The binder covers a largely helical face of a GAF domain-containing protein. Leucines and a tryptophan make up much of this surface, which is bordered by a short loop and a cluster of acidic side chains.

Target sequence: MTDKLTNLSNAASLLWHALHSLAAPSNAVNWAGFYVLDPLAPGQLILGPFQGKVACQTIRFGRGVCGAAAATAETQLVRDVDAFPGHIACDGDSKSEIVVPIVAQGGKVVAIIDIDCAVLDGFDEVDQQWLEKLAALLAEGCDW

Starting binder, a 67-residue minibinder: SEEELREEAREILKELAREKFGPGAGEIAALLVDMAYEKVKKNPDDPEYKKNSEFSPEFAERVVKNQ

Here is the predicted structure of the unmutated complex.
Amino acid sequence: MTDKLTNLSNAASLLWHALHSLAAPSNAVNWAGFYVLDPLAPGQLILGPFQGKVACQTIRFGRGVCGAAAATAETQLVRDVDAFPGHIACDGDSKSEIVVPIVAQGGKVVAIIDIDCAVLDGFDEVDQQWLEKLAALLAEGCDW
Amino acid sequence: SEEELREEAREILKELAREKFGPGAGEIAALLVDMAYEKVKKNPDDPEYKKNSEFSPEFAERVVKNQ
Repeated sequence: MTDKLTNLSNAASLLWHALHSLAAPSNAVNWAGFYVLDPLAPGQLILGPFQGKVACQTIRFGRGVCGAAAATAETQLVRDVDAFPGHIACDGDSKSEIVVPIVAQGGKVVAIIDIDCAVLDGFDEVDQQWLEKLAALLAEGCDW
Repeated sequence: SEEELREEAREILKELAREKFGPGAGEIAALLVDMAYEKVKKNPDDPEYKKNSEFSPEFAERVVKNQ
């Protein structure tokens, strides 16, 4: 069970459907997916499997919410993207976001889980706790 | 006890997800079902949350089926 593309594709679809099976605010999620390390460009993530509208193709470490998660190896739980310093809007409809780094053995960030919501306060500590568990499962189970 | 019954039902739902999606996808689906359950527990006053995840095999099947 090690195929990264298959696992991330299934995870994106399952995230989308699980969140949309719940009431507000979870049903206002408008993007759910992954960015993965760009094998051709150090310090950059490239768009991986996702659900939602077309998004930014690349993310540099340290830029925006996604880049902050990659650079710090720490979850970024953002209640209001407009209040996040350096926010980069790949989709102008997003109001809140959670980004969880996937950290392989040795402490290397290999990918991020990125989920956007069209209303403020779309995510809380329950989302963080479980998405961090998902990140650990993917870190151990995929062929990074 | 009630907690023991909930834990047993949770494990059954995780196994159902594994059966429907295979080994790798099953583990992912099981984890996301647990997330949905905890989100419903945190929002007990929402009738739709309560109905969907006052804990039913139907809710877990809906998450899995909508894949």

All structures and outcomes here reflect how a computational model sees the interface, and none comes from an experiment.

The binder meets the target mainly through its second helix. Along that helix, Ile28, Leu31, Leu32 and Met35 lie against the target's nonpolar side chains, while Lys39 and Lys42 face its acidic cluster. Each step makes one or more substitutions in the incumbent, the best binder so far, and is compared with it.

Step 1 is Y49A, which truncates a loop tyrosine resting on target Ala23. In silico, the variant matches the incumbent and is not retained. Ala49 makes no lasting contact, and binder Lys39 and Val63 lose touch with target Val126 and Ala18, respectively. The ring appears dispensable in this background, perhaps because it lies at the rim of the site.

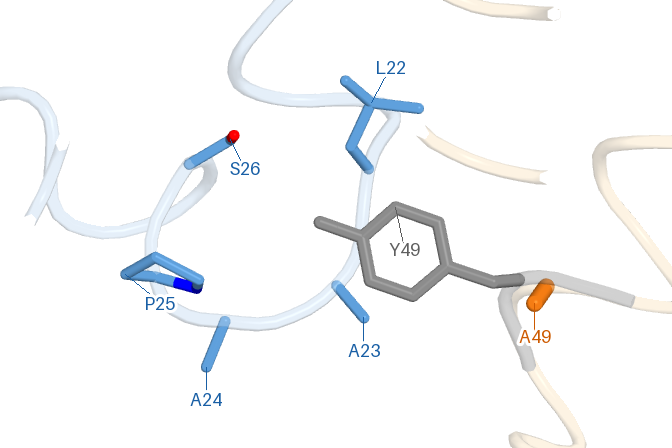
Y49A beside target Leu22, Ala23 and Ser26, with the old side chain in gray, the new one in orange and target residues in blue. These views use one predicted model apiece and draw its polar contacts as dashes; only those that persist from model to model count as bonds in the text.

Step 2, E48W, replaces the neighboring glutamate, which only grazes target Ala23. Performance in silico is essentially unchanged, so Glu48 stays. The tryptophan lies against target Ser21 and Leu22 and hydrogen-bonds to Ser21. Added contact from this loop thus brings no evident benefit.

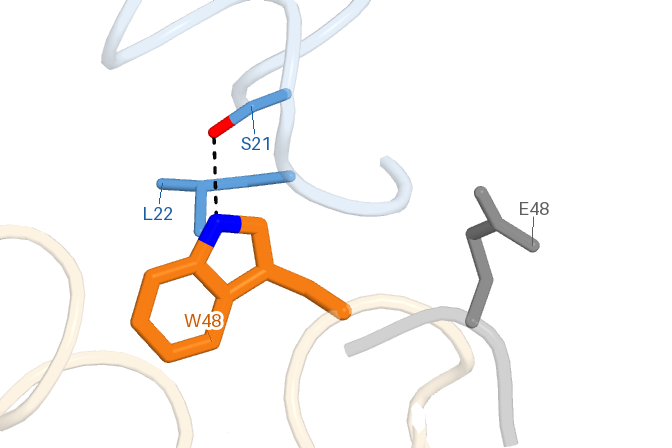
E48W with target Ser21 and Leu22, the old binder superposed on the new pose.

In step 3, M35Q alters a second-helix methionine nestled among target Leu19, Trp130 and Leu131. This design underperforms the incumbent in silico. No reliable pose emerges, so its contacts cannot be described. Glutamine is about as long as methionine, which suggests that the difficulty is a polar amide in a hydrophobic pocket.

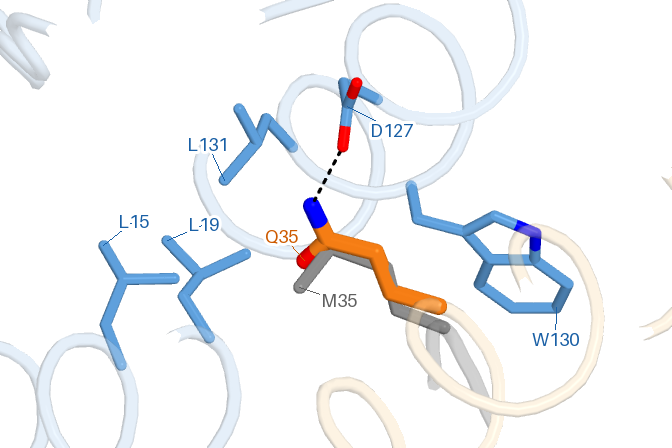
M35Q with target Leu15, Leu19, Asp127, Trp130 and Leu131.

Step 4 introduces A25L near the start of the second helix, where the alanine only just reaches target Asn10 and Leu14. The variant outperforms the incumbent in silico by a wide margin and takes its place. Leu25 settles against both residues, probably filling space that a methyl group leaves open. The gain comes even though binder Glu27 releases target Leu137 and Val63 releases target Ala18.

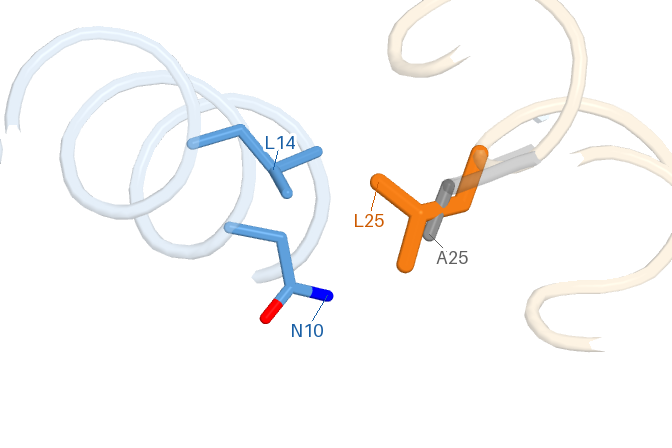
A25L with target Asn10 and Leu14.

Step 5 returns to that position with L25N, exchanging the leucine on target Asn10 and Leu14 for a polar residue of similar size. The two designs are about level in silico, and Leu25 is kept. Asn25 holds only Asn10, while binder Ala29 takes up target Leu14 and Leu32 reaches target Ala18. The advantage over alanine may therefore owe more to size than to hydrophobicity.

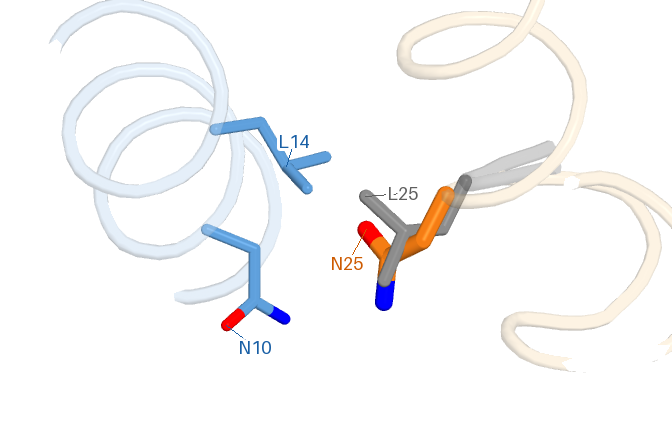
L25N with target Asn10 and Leu14.

F55Y, in step 6, adds a hydroxyl to a loop phenylalanine that leans on target Leu22. It neither outperforms nor underperforms the incumbent in silico and is set aside. Tyr55 has no persistent partner, but binder Arg62 now meets target Ser21, so one peripheral contact may offset another.

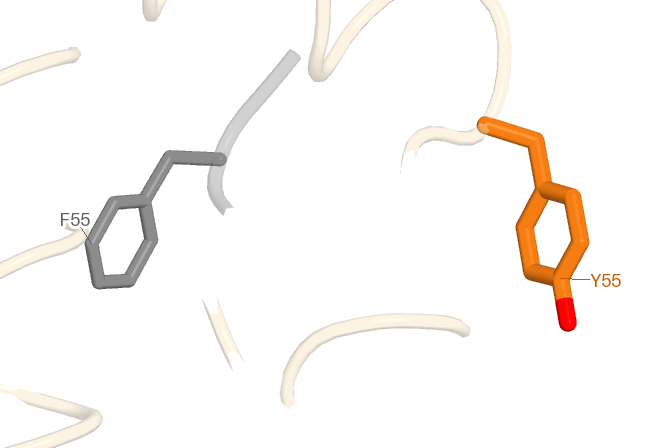
F55Y, with the old binder superposed on the new pose and no target residue near enough to be drawn.

Step 7 combines M35W and E38Y. Met35 occupies the pocket formed by target Leu19, Trp130 and Leu131, and Glu38 lies on Trp130. Together the substitutions underperform severely in silico. Trp35 keeps the methionine's partners, adds target Leu15 and hydrogen-bonds to target Asp127, while Tyr38 stays on Trp130. Elsewhere, binder Glu27 regains target Leu137, but Phe21, Ile28 and Lys39 lose target Leu14, Ala11 and Val126, respectively. The added bulk may shift the helix, although neither substitution can be singled out.

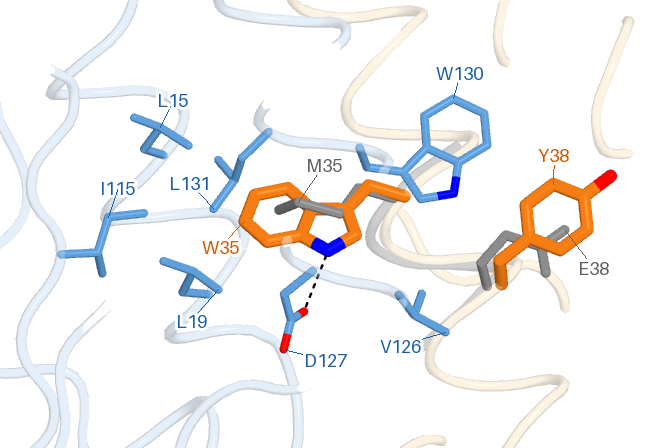
M35W and E38Y with target residues including Leu15, Leu19, Asp127, Trp130 and Leu131.

In step 8, V40F enlarges a second-helix valine at the very edge of target Leu22. The result is a tie in silico, and the incumbent stands. Phe40 makes the same glancing contact, which suggests that this position is poorly placed to exploit a larger side chain.

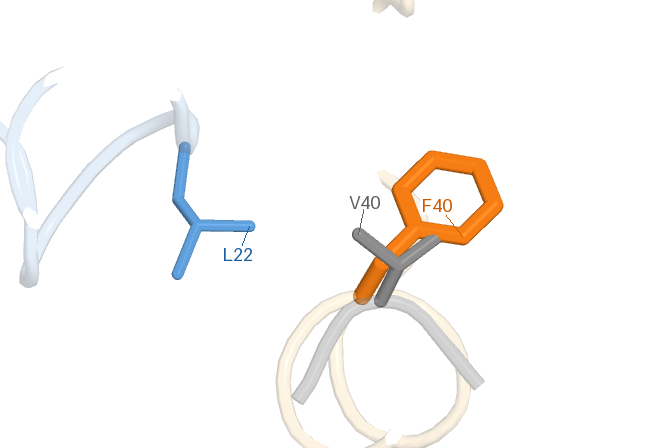
V40F with target Leu22.

Step 9 pairs L32R with N43S. Leu32 sits on target Leu14 and Leu15, whereas the loop residue Asn43 has no regular contact. In silico, the pair heavily underperforms the incumbent. Arg32 leaves both leucines for target Ala18, and Ser43 stays clear of the target. Binder Phe21 and Leu25 lose target Leu14, and Lys39 loses its hydrogen bond to target Ser26 while gaining a salt bridge to target Asp124. A charge on the leucine patch is the likelier cause, though it is not tested alone.

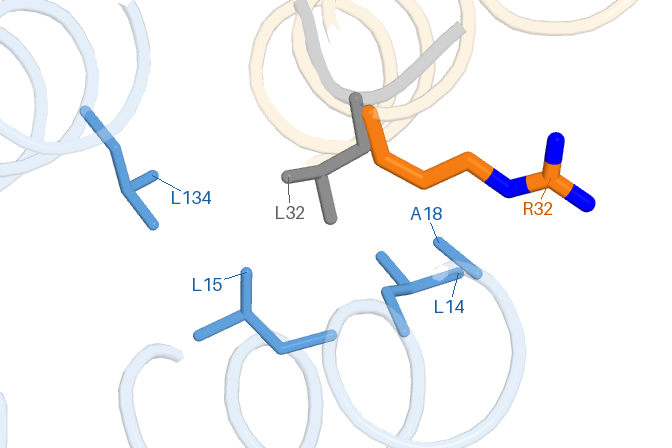
L32R with target Leu14, Leu15, Ala18 and Leu134.

Step 10 makes L31A and K39Y together. Leu31 contacts target Trp130, Lys133 and Leu134. Lys39 runs along target Leu22 and Val126, hydrogen-bonds to Ser26 and forms a salt bridge with Asp127. The variant underperforms by a large margin in silico, and no dependable pose is obtained. Hydrophobic packing and a charge pair are removed at once, and this step cannot separate their effects.

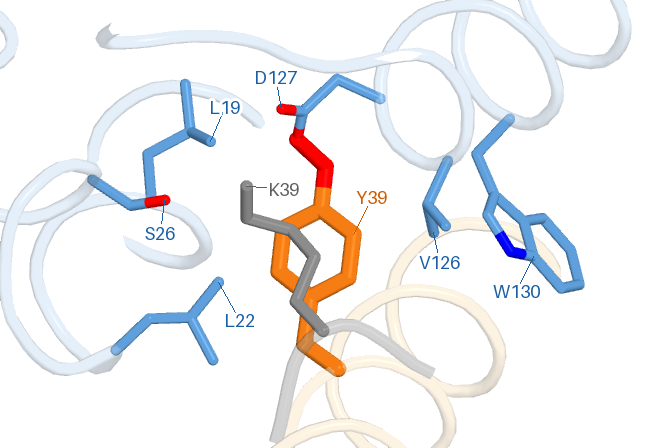
K39Y with target Leu19, Leu22, Ser26, Val126, Asp127 and Trp130.

Step 11 reverses charges with E8K in the first helix and E61K in the third, where neither glutamate has a steady target contact. This design outperforms the incumbent in silico, and both lysines are carried forward. They too remain away from the target, so contacts do not explain the gain. A more positive binder might suit an acidic target, or its own helices might be stabilized, and the credit belongs to the pair.

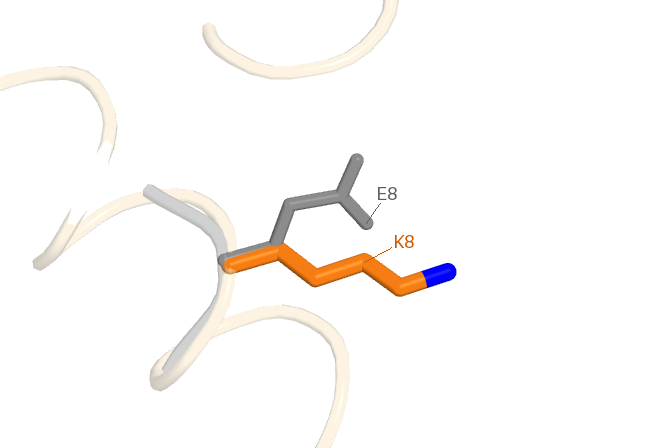
E8K, with no target residue close enough to be drawn.

D34E, in step 12, lengthens by one methylene a second-helix aspartate lying against target Trp130. It underperforms markedly in silico. Glu34 still touches Trp130, and the only loss is the contact of binder Phe55 with target Leu22, which went without penalty in step 6. The size of the decline remains unexplained.

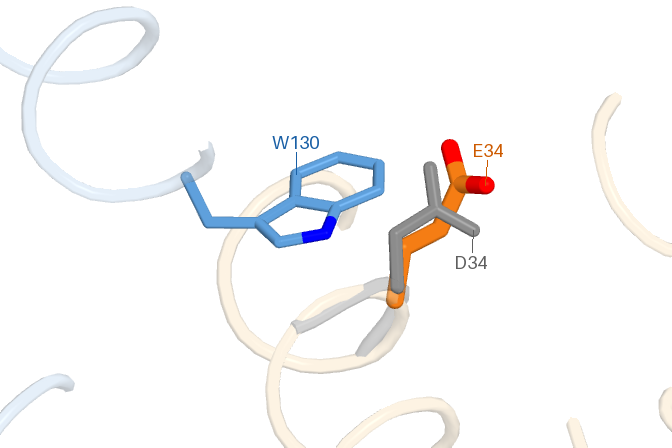
D34E with target Trp130.

Step 13 applies K39Y alone, replacing the lysine that spans target Leu22 and Val126 and bonds to Ser26 and Asp127. The incumbent far outperforms this variant in silico. Tyr39 keeps the packing and hydrogen-bonds to Asp127, but the salt bridge and the Ser26 bond are gone. Binder Met35 also loses target Leu19 and Leu131, and Lys42 its bridge to target Glu125, while Glu27 and Ile28 gain target Leu137. A neutral ring seems a poor replacement for a flexible cation here, and it may have been enough to account for step 10.

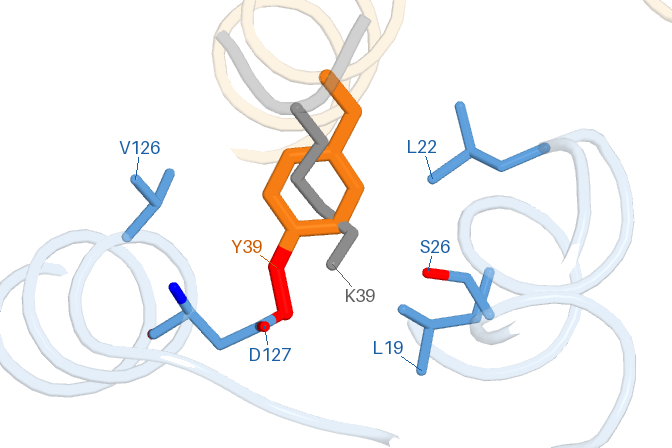
K39Y with target Leu19, Leu22, Ser26, Val126 and Asp127.

Step 14 joins R10S to L32I. Arg10, in the first helix, brushes target Trp130, and Leu32 covers target Leu14 and Leu15. The combination underperforms in silico. Ser10 is out of contact, while Ile32 keeps both leucines. Binder Ile28 trades target Met1 for Asn7, Leu137 and Leu138, and Leu25 and Phe55 lose target Leu14 and Leu22, respectively. The β-branched isoleucine may reseat the helix, but removal of the arginine could equally contribute.

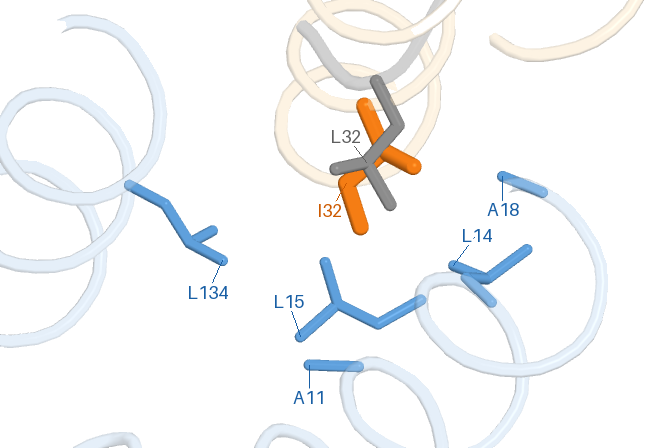
L32I with target Ala11, Leu14, Leu15, Ala18 and Leu134.

In step 15, K42N replaces the lysine at the end of the second helix, which forms salt bridges with target Asp124 and Glu125. The variant underperforms sharply in silico. Asn42, shorter and uncharged, merely skims target Val126. With no other contact changing, the lost charge pairing is the most probable reason.

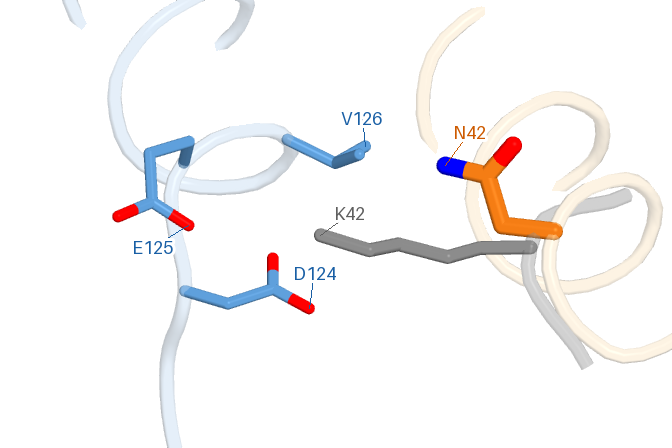
K42N with target Asp124, Glu125 and Val126.

Step 16 combines M35E and Y49M. Met35 lies among target Leu19, Trp130 and Leu131, and Tyr49 now rests on target Leu22 and Ala23, hydrogen-bonding to the Ala23 backbone. In silico, this design underperforms the incumbent substantially. Glu35 keeps Trp130 and Leu131 but loses Leu19 and brings its carboxylate close to target Asp127, and Met49 retains only Leu22. Among other shifts, binder Lys39 loses its bond to target Ser26. Burial of a charge beside a like charge is a plausible cause, consistent with steps 1 and 3, although the loop substitution may share the blame.

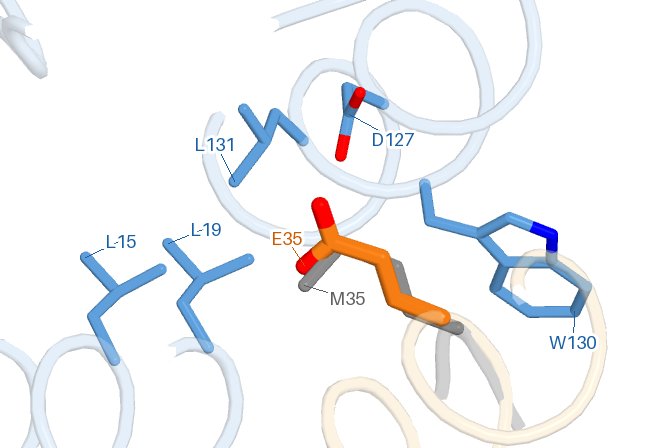
M35E with target Leu15, Leu19, Asp127, Trp130 and Leu131.

Step 17, L31I, swaps the leucine on target Trp130, Lys133 and Leu134 for its isomer. The variant outperforms the incumbent in silico and succeeds it. Ile31 keeps those partners and adds target Leu137, while binder Glu27 also meets Leu137 and Ile28 reaches target Leu138. The different branching probably lets this stretch lie more closely along the target's C-terminal helix.

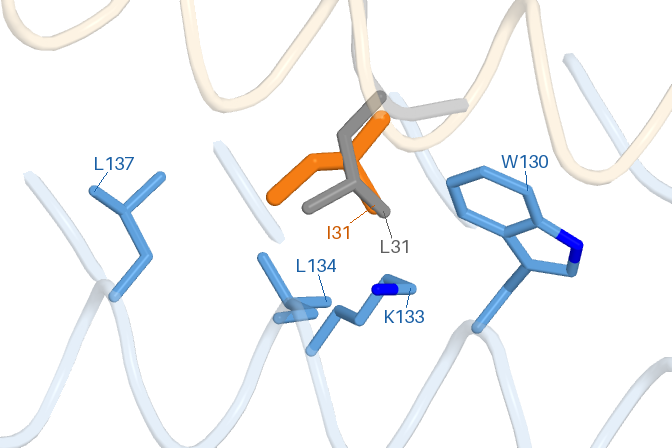
L31I with target Trp130, Lys133, Leu134 and Leu137.

Step 18 makes K39Y in the Ile31 background, where Lys39 has the same contacts with target Leu22, Ser26, Val126 and Asp127. It underperforms greatly in silico, and the lysine stays. Tyr39 lies against Leu22, Ser26 and Asp127 and hydrogen-bonds to Asp127, while binder Glu38 picks up target Val126. As in step 13, the salt bridge to Asp127 disappears along with that between binder Lys42 and target Glu125, again pointing to charge pairing.

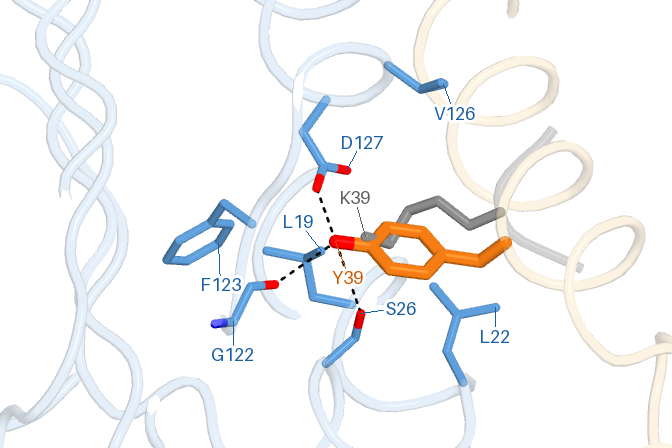
K39Y with target residues including Leu22, Ser26, Val126 and Asp127.

The best design overall is that of step 17, carrying E8K, A25L, L31I and E61K. It far outperforms the starting binder in silico, and its interface is predicted with confidence.

Final binder: SEEELREKAREILKELAREKFGPGLGEIAAILVDMAYEKVKKNPDDPEYKKNSEFSPEFAKRVVKNQ

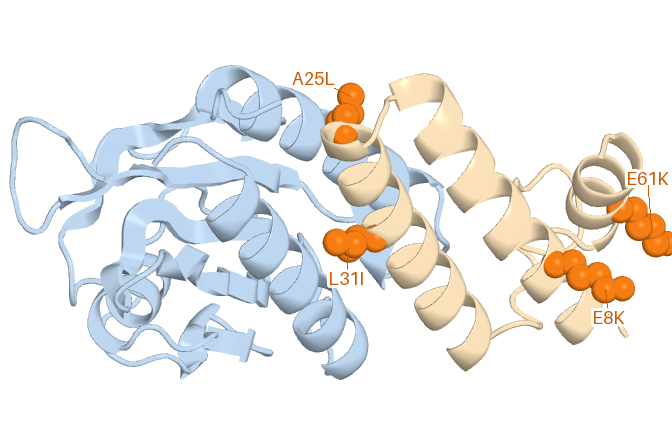
The final complex, with the target in pale blue, the binder in pale orange and the side chains that differ from the start as orange spheres.

For this target, the predictions favor a helix that presents a hydrophobic stripe followed by positive charge. Binder position 25 does best with something larger than alanine against target Asn10 and Leu14, whether leucine or asparagine. Isoleucine is preferred to leucine at 31, beside target Trp130, Leu134 and Leu137. Leu32 on target Leu14 and Leu15, and Met35 among target Leu19, Trp130 and Leu131, are best retained. Ile28 completes the stripe, though it is never varied. Lysines are favored at 39, for target Ser26 and Asp127, and at 42, for target Asp124 and Glu125. Aspartate over glutamate at 34, and the lysine pair at 8 and 61, are also preferred, for reasons the contacts do not reveal.

The predictions disfavor neutralizing either interface lysine or placing a polar side chain at 35. Charged residues at 32 or 35, and aromatic bulk at 35 and 38, also appear unfavorable, although that evidence comes from paired substitutions. Single substitutions at binder positions 40, 48, 49 and 55 make little difference, so added contact around the target's Leu22 loop is expected to offer little.